# Side-chain replacements in a minibinder against glutaredoxin-related protein 5

The target is mitochondrial glutaredoxin-related protein 5 from Bilateria, a protein involved in iron–sulfur cluster transfer.

Target sequence: MNSVFRSTARCLRSATWQYKTAHKNGELSVGRARLMCSSAGQKNLEEMVKKDKVVVFMKGTPAQPMCGFSNAVVQILRMHGVDNYASYNVLDDQDVRQGIKTFSNWPTIPQVFFNGEFVGGCDILLQMHQSGDLVEELQKLGIRSALLDQEKESK

Its site includes a helical face running from Gly68 and Phe69 to Met79, another from Cys122 to Gln130, the loop from Pro107 to Pro110, and the basic residues Lys59, Arg97 and Lys101.

Starting 64-residue binder: PSLQIRYNMVMFLLYLEYGEEIVRKVEASPEARRTMREIAKDLDLEDMSEAERQMGELVKELNQ

All structures are computed, and every verdict on binding is a prediction rather than a measurement. Each trial replaces binder residues in the parent, the best design so far, which stays unchanged unless a variant improves on it.

## Trial 1: tyrosine in place of both Pro1 and Leu43

Pro1 grazes target Asp123, and Leu43, in helix 3, rests on target Phe69. The predicted effect of the two tyrosines on affinity is strongly detrimental. No reliable pose emerges, so crowding by either ring is only a possible cause.

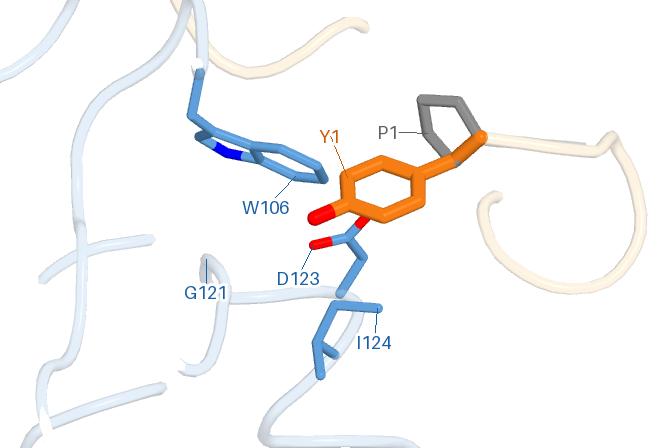
Tyrosine (orange) in place of Pro1 (gray), overlaid on the parent's pose, with target Trp106, Asp123 and Ile124 (blue). The close-ups each come from a single predicted structure, whose polar contacts are dashed; the description keeps to bonds found in a majority of the models.

## Trial 2: aspartate in place of both Asn8 and Glu46

Asn8, in helix 1, brushes target Leu126 and Gln130. Loop residue Glu46 forms salt bridges with target Lys59, Arg97 and Lys101. Following these replacements, the binder is expected to bind about as tightly as the parent. Asp8 keeps the light contacts, while Asp46 loses the bridges but retains a backbone hydrogen bond to Lys59, suggesting that the bridges are dispensable here.

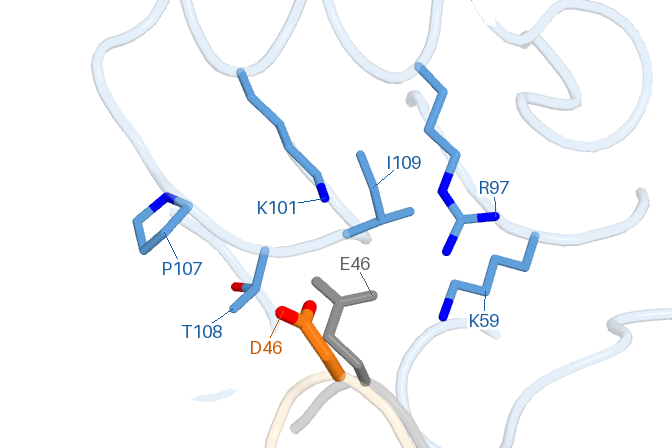
Aspartate in place of Glu46, with target Lys59, Arg97 and Lys101.

## Trial 3: aspartate in place of Asn8, valine in place of Leu13

Asn8 lightly touches target Leu126 and Gln130, and Leu13, further along helix 1, meets target Phe69. By prediction, the pair is likely an improvement, and it is carried forward. Asp8 keeps the same contacts, Val13 meets target Gly68 as well as Phe69, and binder Glu46 gains a hydrogen bond to the backbone of target Ile109. The shorter valine may seat the helix closer, though it is not tested alone.

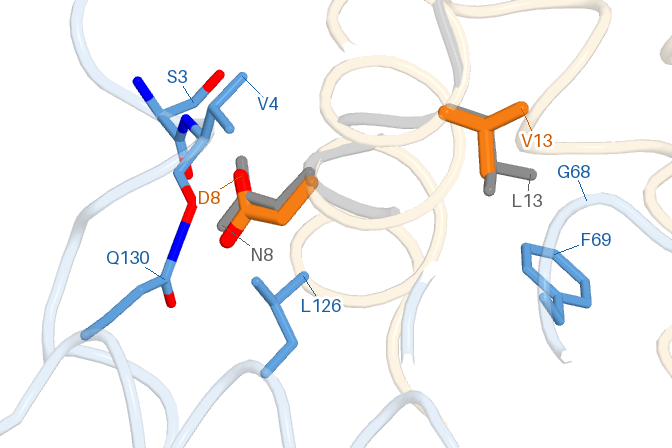
Valine in place of Leu13 and aspartate in place of Asn8, with target Gly68, Phe69, Leu126 and Gln130.

## Trial 4: tyrosine in place of Arg33, lysine in place of Glu46

Arg33, in helix 3, has no stable target contact, whereas Glu46 engages the target's three basic residues, Thr108 and Ile109. The pair is a large predicted loss for binding. The pose shifts, Tyr33 stays unengaged, and Lys46 only skims target Pro107 and Thr108. Repulsion between lysine and the basic patch is a plausible contributor.

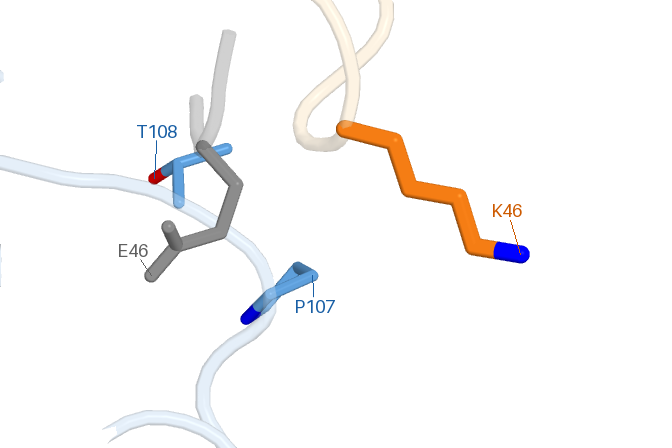
Lysine in place of Glu46, with target Pro107 and Thr108.

## Trial 5: leucine in place of Ser2, phenylalanine in place of Arg33

Neither original residue touches the target consistently. The replacements leave the binder's modelled hold looser than the parent's. Neither new side chain finds a steady partner, so the contacts do not explain the result.

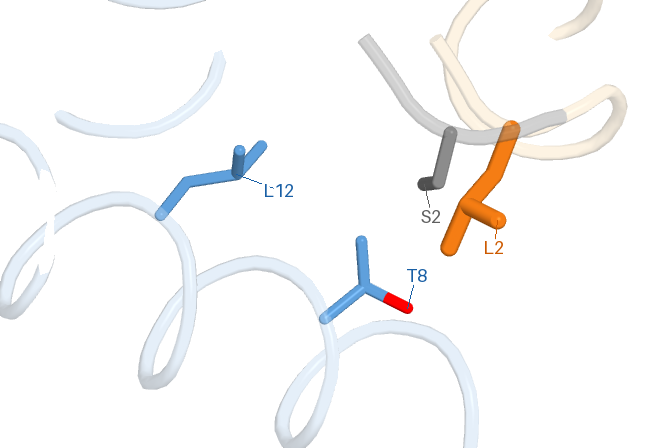
Leucine in place of Ser2, with target Thr8 and Leu12.

## Trial 6: aspartate in place of Glu27, proline in place of Leu45

Glu27, in helix 2, has no lasting target contact, while loop residue Leu45 lies against target Phe69 and Thr108. Following these replacements, the target is predicted to be bound far worse than by the parent. No dependable pose results. Proline restricts the backbone and may distort the loop carrying binder Glu46.

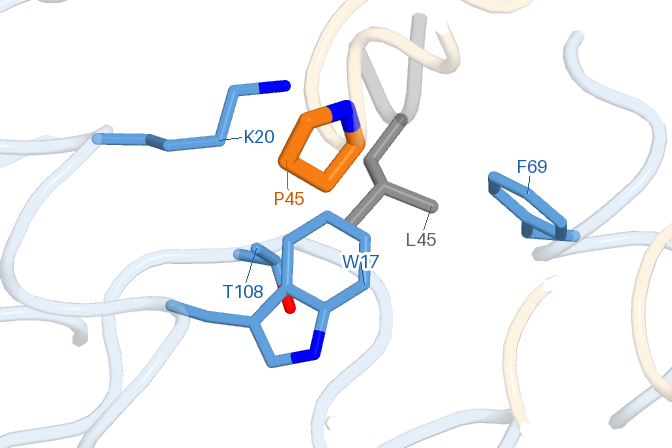
Proline in place of Leu45, with target Phe69 and Thr108.

## Trial 7: arginine in place of Gln4, isoleucine in place of Met9

In helix 1, Gln4 lacks a steady partner, while Met9 nestles among target Phe69, Cys122, Asp123 and Leu126. The computed effect on affinity is strongly detrimental. Arg4 remains unengaged and Ile9 loses Cys122. Binder Val13 also loses target Phe69, and binder Glu46 its bonds to target Arg97 and Ile109. Branched isoleucine may fit poorly where flexible methionine can adapt.

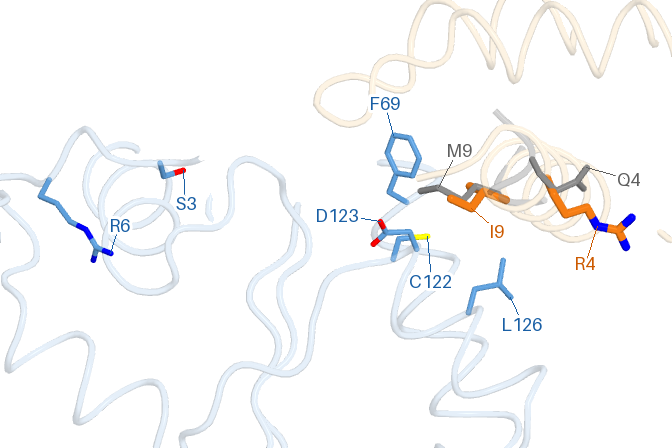
Isoleucine in place of Met9 and arginine in place of Gln4, with target Phe69, Cys122, Asp123 and Leu126.

## Trial 8: isoleucine in place of Arg33, alanine in place of Glu46

Arg33 has no regular partner on the target, and Glu46 pairs with its basic patch. With these replacements, the binder is expected to bind much less tightly. It cannot be placed with confidence. Losing the negative charge, which aspartate preserves in trial 2, is a likely cause, although losing Arg33 may also matter.

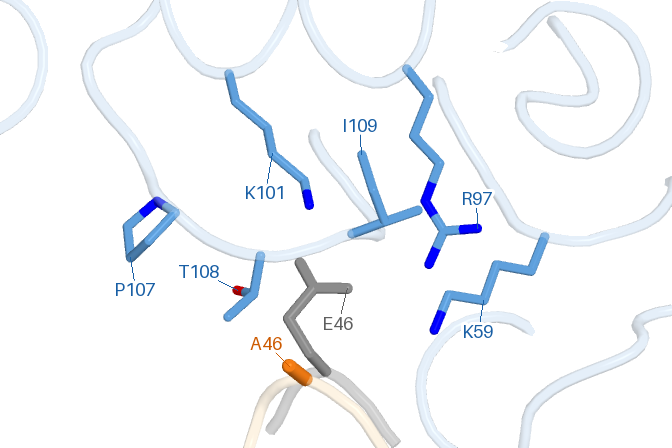
Alanine in place of Glu46, with target Lys59, Arg97 and Lys101.

## Trial 9: phenylalanine in place of Ser2, lysine in place of Leu16

Ser2 makes no stable contact, and Leu16, in helix 1, covers target Ala72 and Gln75. As modelled, the pair is likely a major setback. There is no trustworthy pose, but burying a charged lysine against Ala72 would probably be costly.

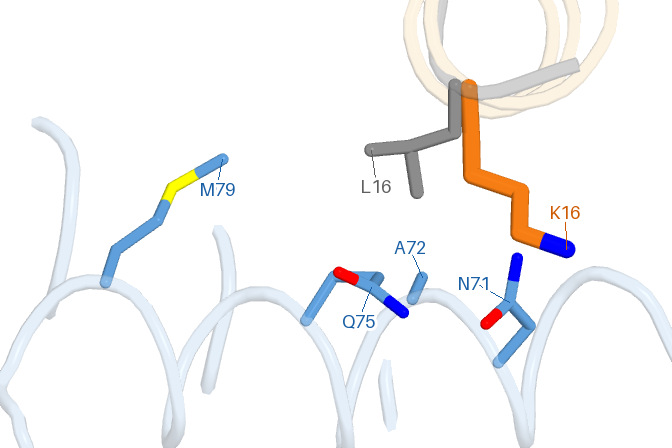
Lysine in place of Leu16, overlaid on the parent's pose, with target Asn71, Ala72 and Gln75.

## Trial 10: tyrosine in place of Met48, glutamate in place of Ser49

Loop residue Met48 contacts target Cys67, Gly68 and Phe69, while Ser49, in helix 4, has no steady partner. The pair is a predicted gain for binding and is carried forward. Tyr48 lies against target Phe69, Thr108 and Ile109, and Glu49 forms a salt bridge with target Arg97.

The pose shifts, bringing binder Val10, Leu16 and Glu17 onto target Phe69, Asn71 and Gly68, respectively. Some contacts lapse, including the bond from binder Glu46 to target Lys59. The added charge, the ring and the new seating may each contribute.

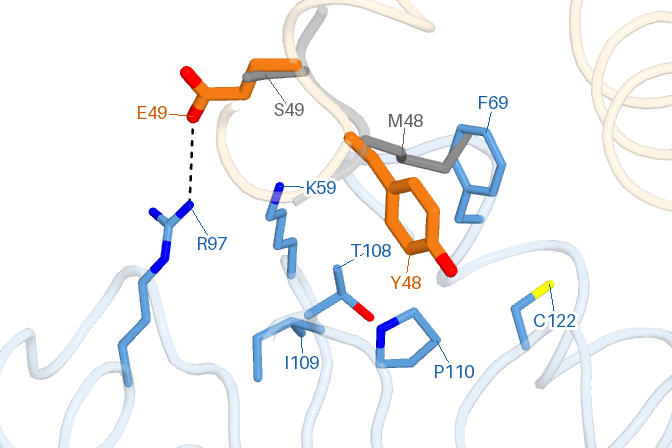
Tyrosine in place of Met48 and glutamate in place of Ser49, with target Phe69, Arg97, Thr108 and Ile109.

## Trial 11: alanine in place of Leu43, aspartate in place of Glu46

Leu43 still touches target Phe69, but Glu46 now has no stable contact. The replacements leave the predicted hold tighter, and both enter the parent. Neither new residue engages the target steadily, so the contacts do not explain the gain. Smaller side chains may help the loop settle.

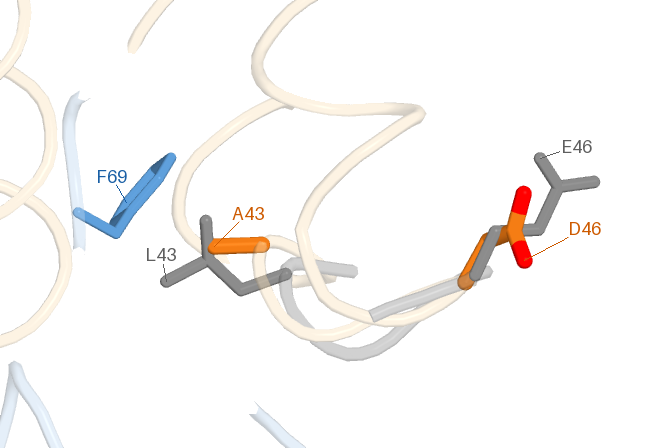
Alanine in place of Leu43 and aspartate in place of Glu46, with target Phe69.

## Trial 12: tryptophan in place of Phe12, histidine in place of Asp44

Phe12, in helix 1, sits on target Ala72, Ile76 and Met79, and Asp44 grazes target Thr108. Following these replacements, the target is expected to be bound worse than by the parent. Trp12 loses Ile76, His44 skims target Pro107 and Thr108, and binder Asp8 and Leu16 lose target Gln130 and Asn71, respectively. The larger ring may displace helix 1.

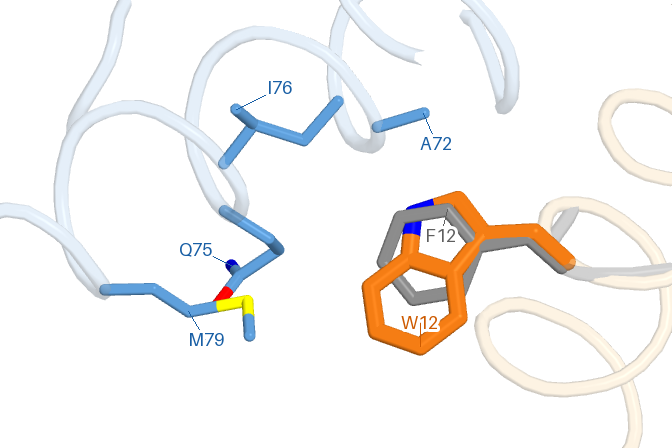
Tryptophan in place of Phe12, with target Ala72, Ile76 and Met79.

## Trial 13: lysine in place of Ile5, serine in place of Val10

In helix 1, Ile5 meets target Asp123 and Gln127, and Val10 meets target Phe69. The predicted effect on affinity is detrimental. Lys5 keeps only Gln127, Ser10 disengages, and binder Pro1 and Asp8 lose contacts too. These polar side chains probably pack less well than the aliphatic ones.

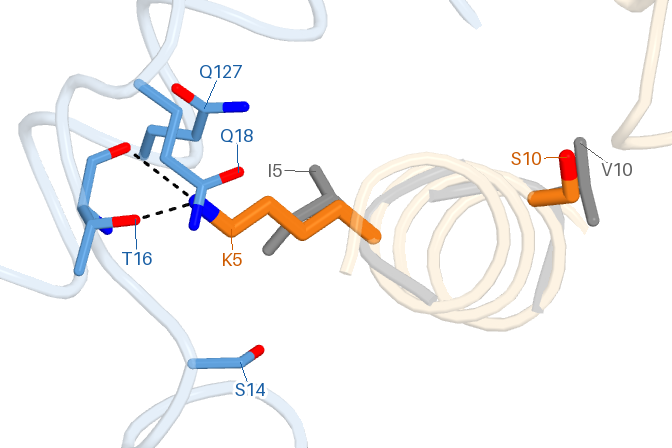
Lysine in place of Ile5 and serine in place of Val10, with target residues including Gln127.

## Trial 14: serine in place of Asp47, glutamine in place of Glu52

Loop residue Asp47 now bridges target Lys59, Arg97 and Lys101 and hydrogen-bonds to the backbone of target Ile109. Glu52, in helix 4, bonds to the backbone of target Gly68 and touches Phe69. With both replaced, the binder is predicted to bind far less tightly. The pose shifts, Ser47 only brushes Lys59, and Gln52 disengages. Removing the carboxylates probably releases both attachment points.

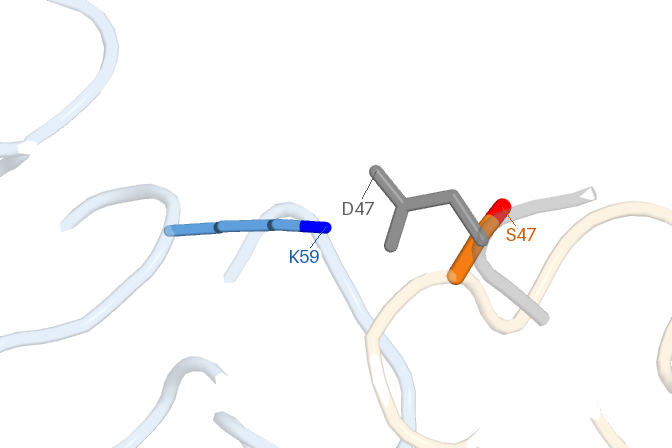
Serine in place of Asp47, with target Lys59.

## Trial 15: lysine in place of Leu16, glutamine in place of Asp47

Leu16 covers target Asn71, Ala72 and Gln75, and Asp47 holds the basic patch. As computed, the pair is likely a severe setback. Lys16 keeps only Gln75, and Gln47 has no steady contact. Lost nonpolar packing and lost charge pairing may both contribute.

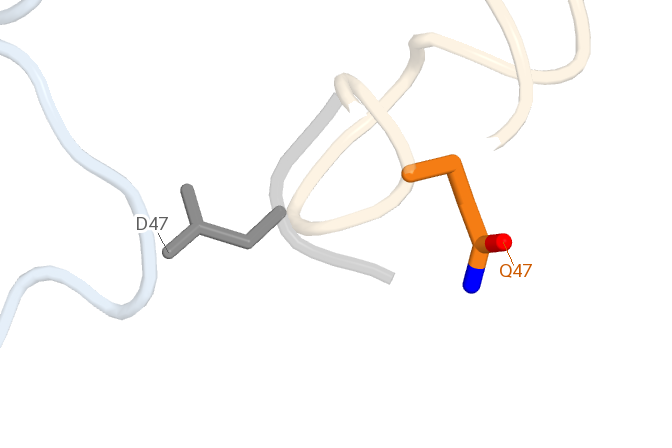
Glutamine in place of Asp47, with no target residue near enough to draw.

## Trial 16: glycine in place of Tyr48, arginine in place of Gln54

Tyr48 contacts target Phe69, Thr108 and Ile109, while Gln54, in helix 4, is unengaged. The pair is predicted to be roughly binding-neutral. Gly48 just reaches Phe69, Arg54 finds no partner, and binder Asp47 loses its bridge to target Lys59. The tyrosine ring appears less important than its contacts suggest.

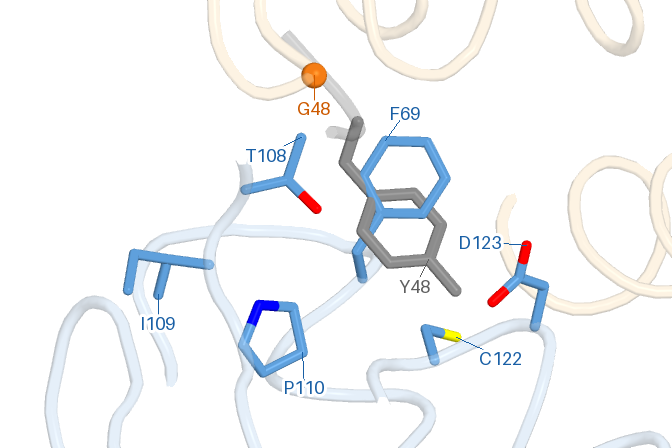
Glycine in place of Tyr48, with target Phe69, Thr108 and Ile109.

## Trial 17: valine in place of Ile5, leucine in place of Phe12

Ile5 touches target Asp123 and Gln127, and Phe12 touches target Ala72, Ile76 and Met79. The replacements leave the modelled hold about as it was. Val5 keeps only Gln127 and Leu12 only Ala72. Smaller nonpolar residues seem sufficient, so the lost Ile76 contact alone is unlikely to explain trial 12.

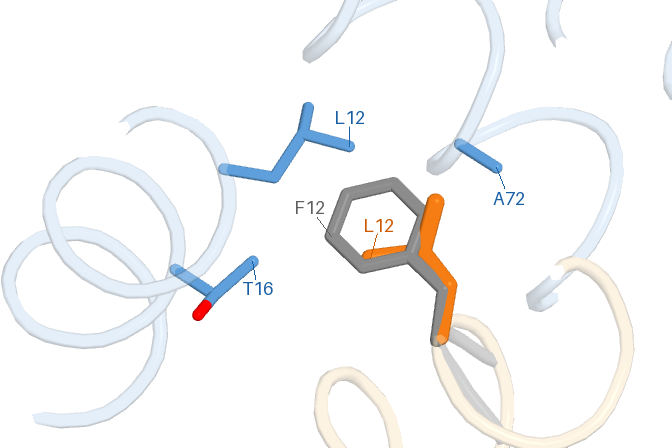
Leucine in place of Phe12, with target Leu12, Thr16 and Ala72.

## Trial 18: threonine in place of Asp8, arginine in place of Glu17

In helix 1, Asp8 hydrogen-bonds to target Gln130, and Glu17 to the backbone of target Gly68. Following these replacements, the target is expected to be bound far worse. The pose shifts and both bonds disappear, with Thr8 resting on target Leu126 and Arg17 unengaged. The two acids may help fix the helix in position.

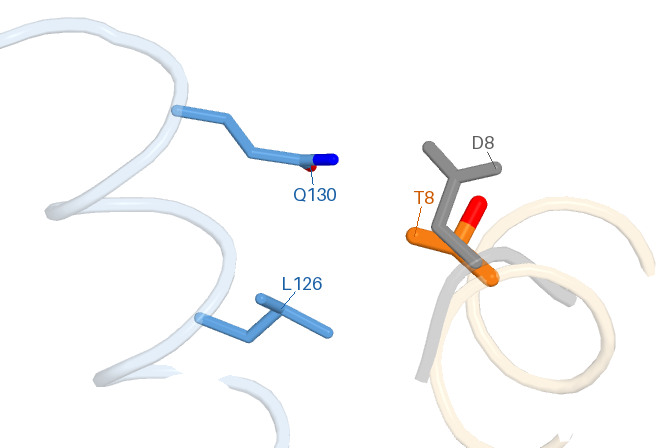
Threonine in place of Asp8, with target Leu126 and Gln130.

## Trial 19: lysine in place of Met9, asparagine in place of Met55

Met9 contacts target Phe69, Cys122 and Asp123, and Met55 reaches Phe69 from helix 4. The predicted effect on affinity is strongly detrimental. No reliable pose is found. Charged and polar groups probably make poor neighbours for the target's aromatic ring.

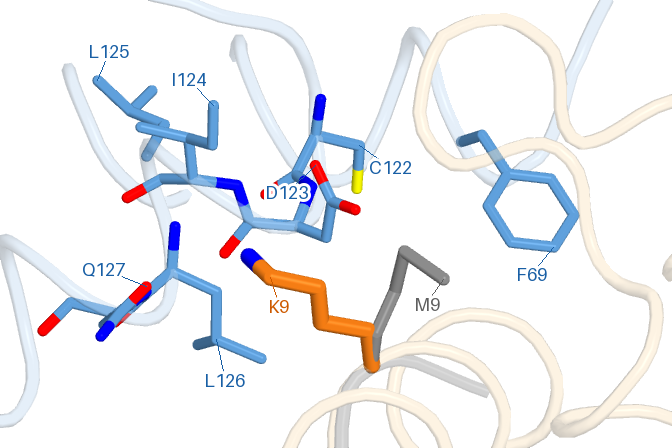
Lysine in place of Met9, overlaid on the parent's pose, with target Phe69, Cys122 and Asp123.

## The resulting design and the target's preferences

The best design comes from trial 11 and is predicted to bind far better than the start, with a confidently modelled interface. It carries Asp8, Val13, Ala43, Asp46, Tyr48 and Glu49.

Final sequence: PSLQIRYDMVMFVLYLEYGEEIVRKVEASPEARRTMREIAKDADLDDYEEAERQMGELVKELNQ

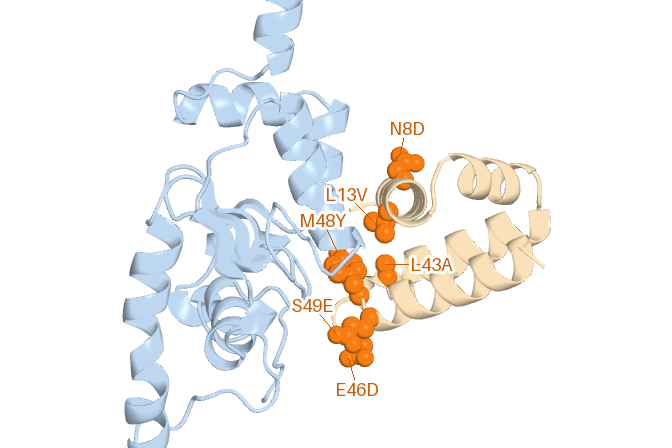
The final complex, with the target pale blue, the binder pale orange and the replaced side chains as orange spheres.

The predictions favor nonpolar side chains around target Phe69, supplied by binder Met9, Val10, Val13, Ala51 and Met55. Binder Phe12 and Leu16 extend this surface over target Ala72, and binder Ile5 reaches target Gln127. Valine at binder position 5 and leucine at 12 are tolerated, while positions 43 and 48 need no bulk in the final pose.

They also favor an acidic loop facing target Lys59, Arg97 and Lys101, led by binder Asp47 with support from Glu49. Binder Glu17 and Glu52 add hydrogen bonds to the backbone of target Gly68, and binder Asp8 bonds to target Gln130.

Because the replacements come in pairs, individual effects remain inferences. With that caution, the predictions disfavor neutralizing or reversing the binder acid that faces the basic patch, removing the hydrogen-bonding acids, and putting polar residues on the nonpolar face of helix 1. They also weigh against isoleucine at binder position 9, tryptophan at 12 and proline at 45.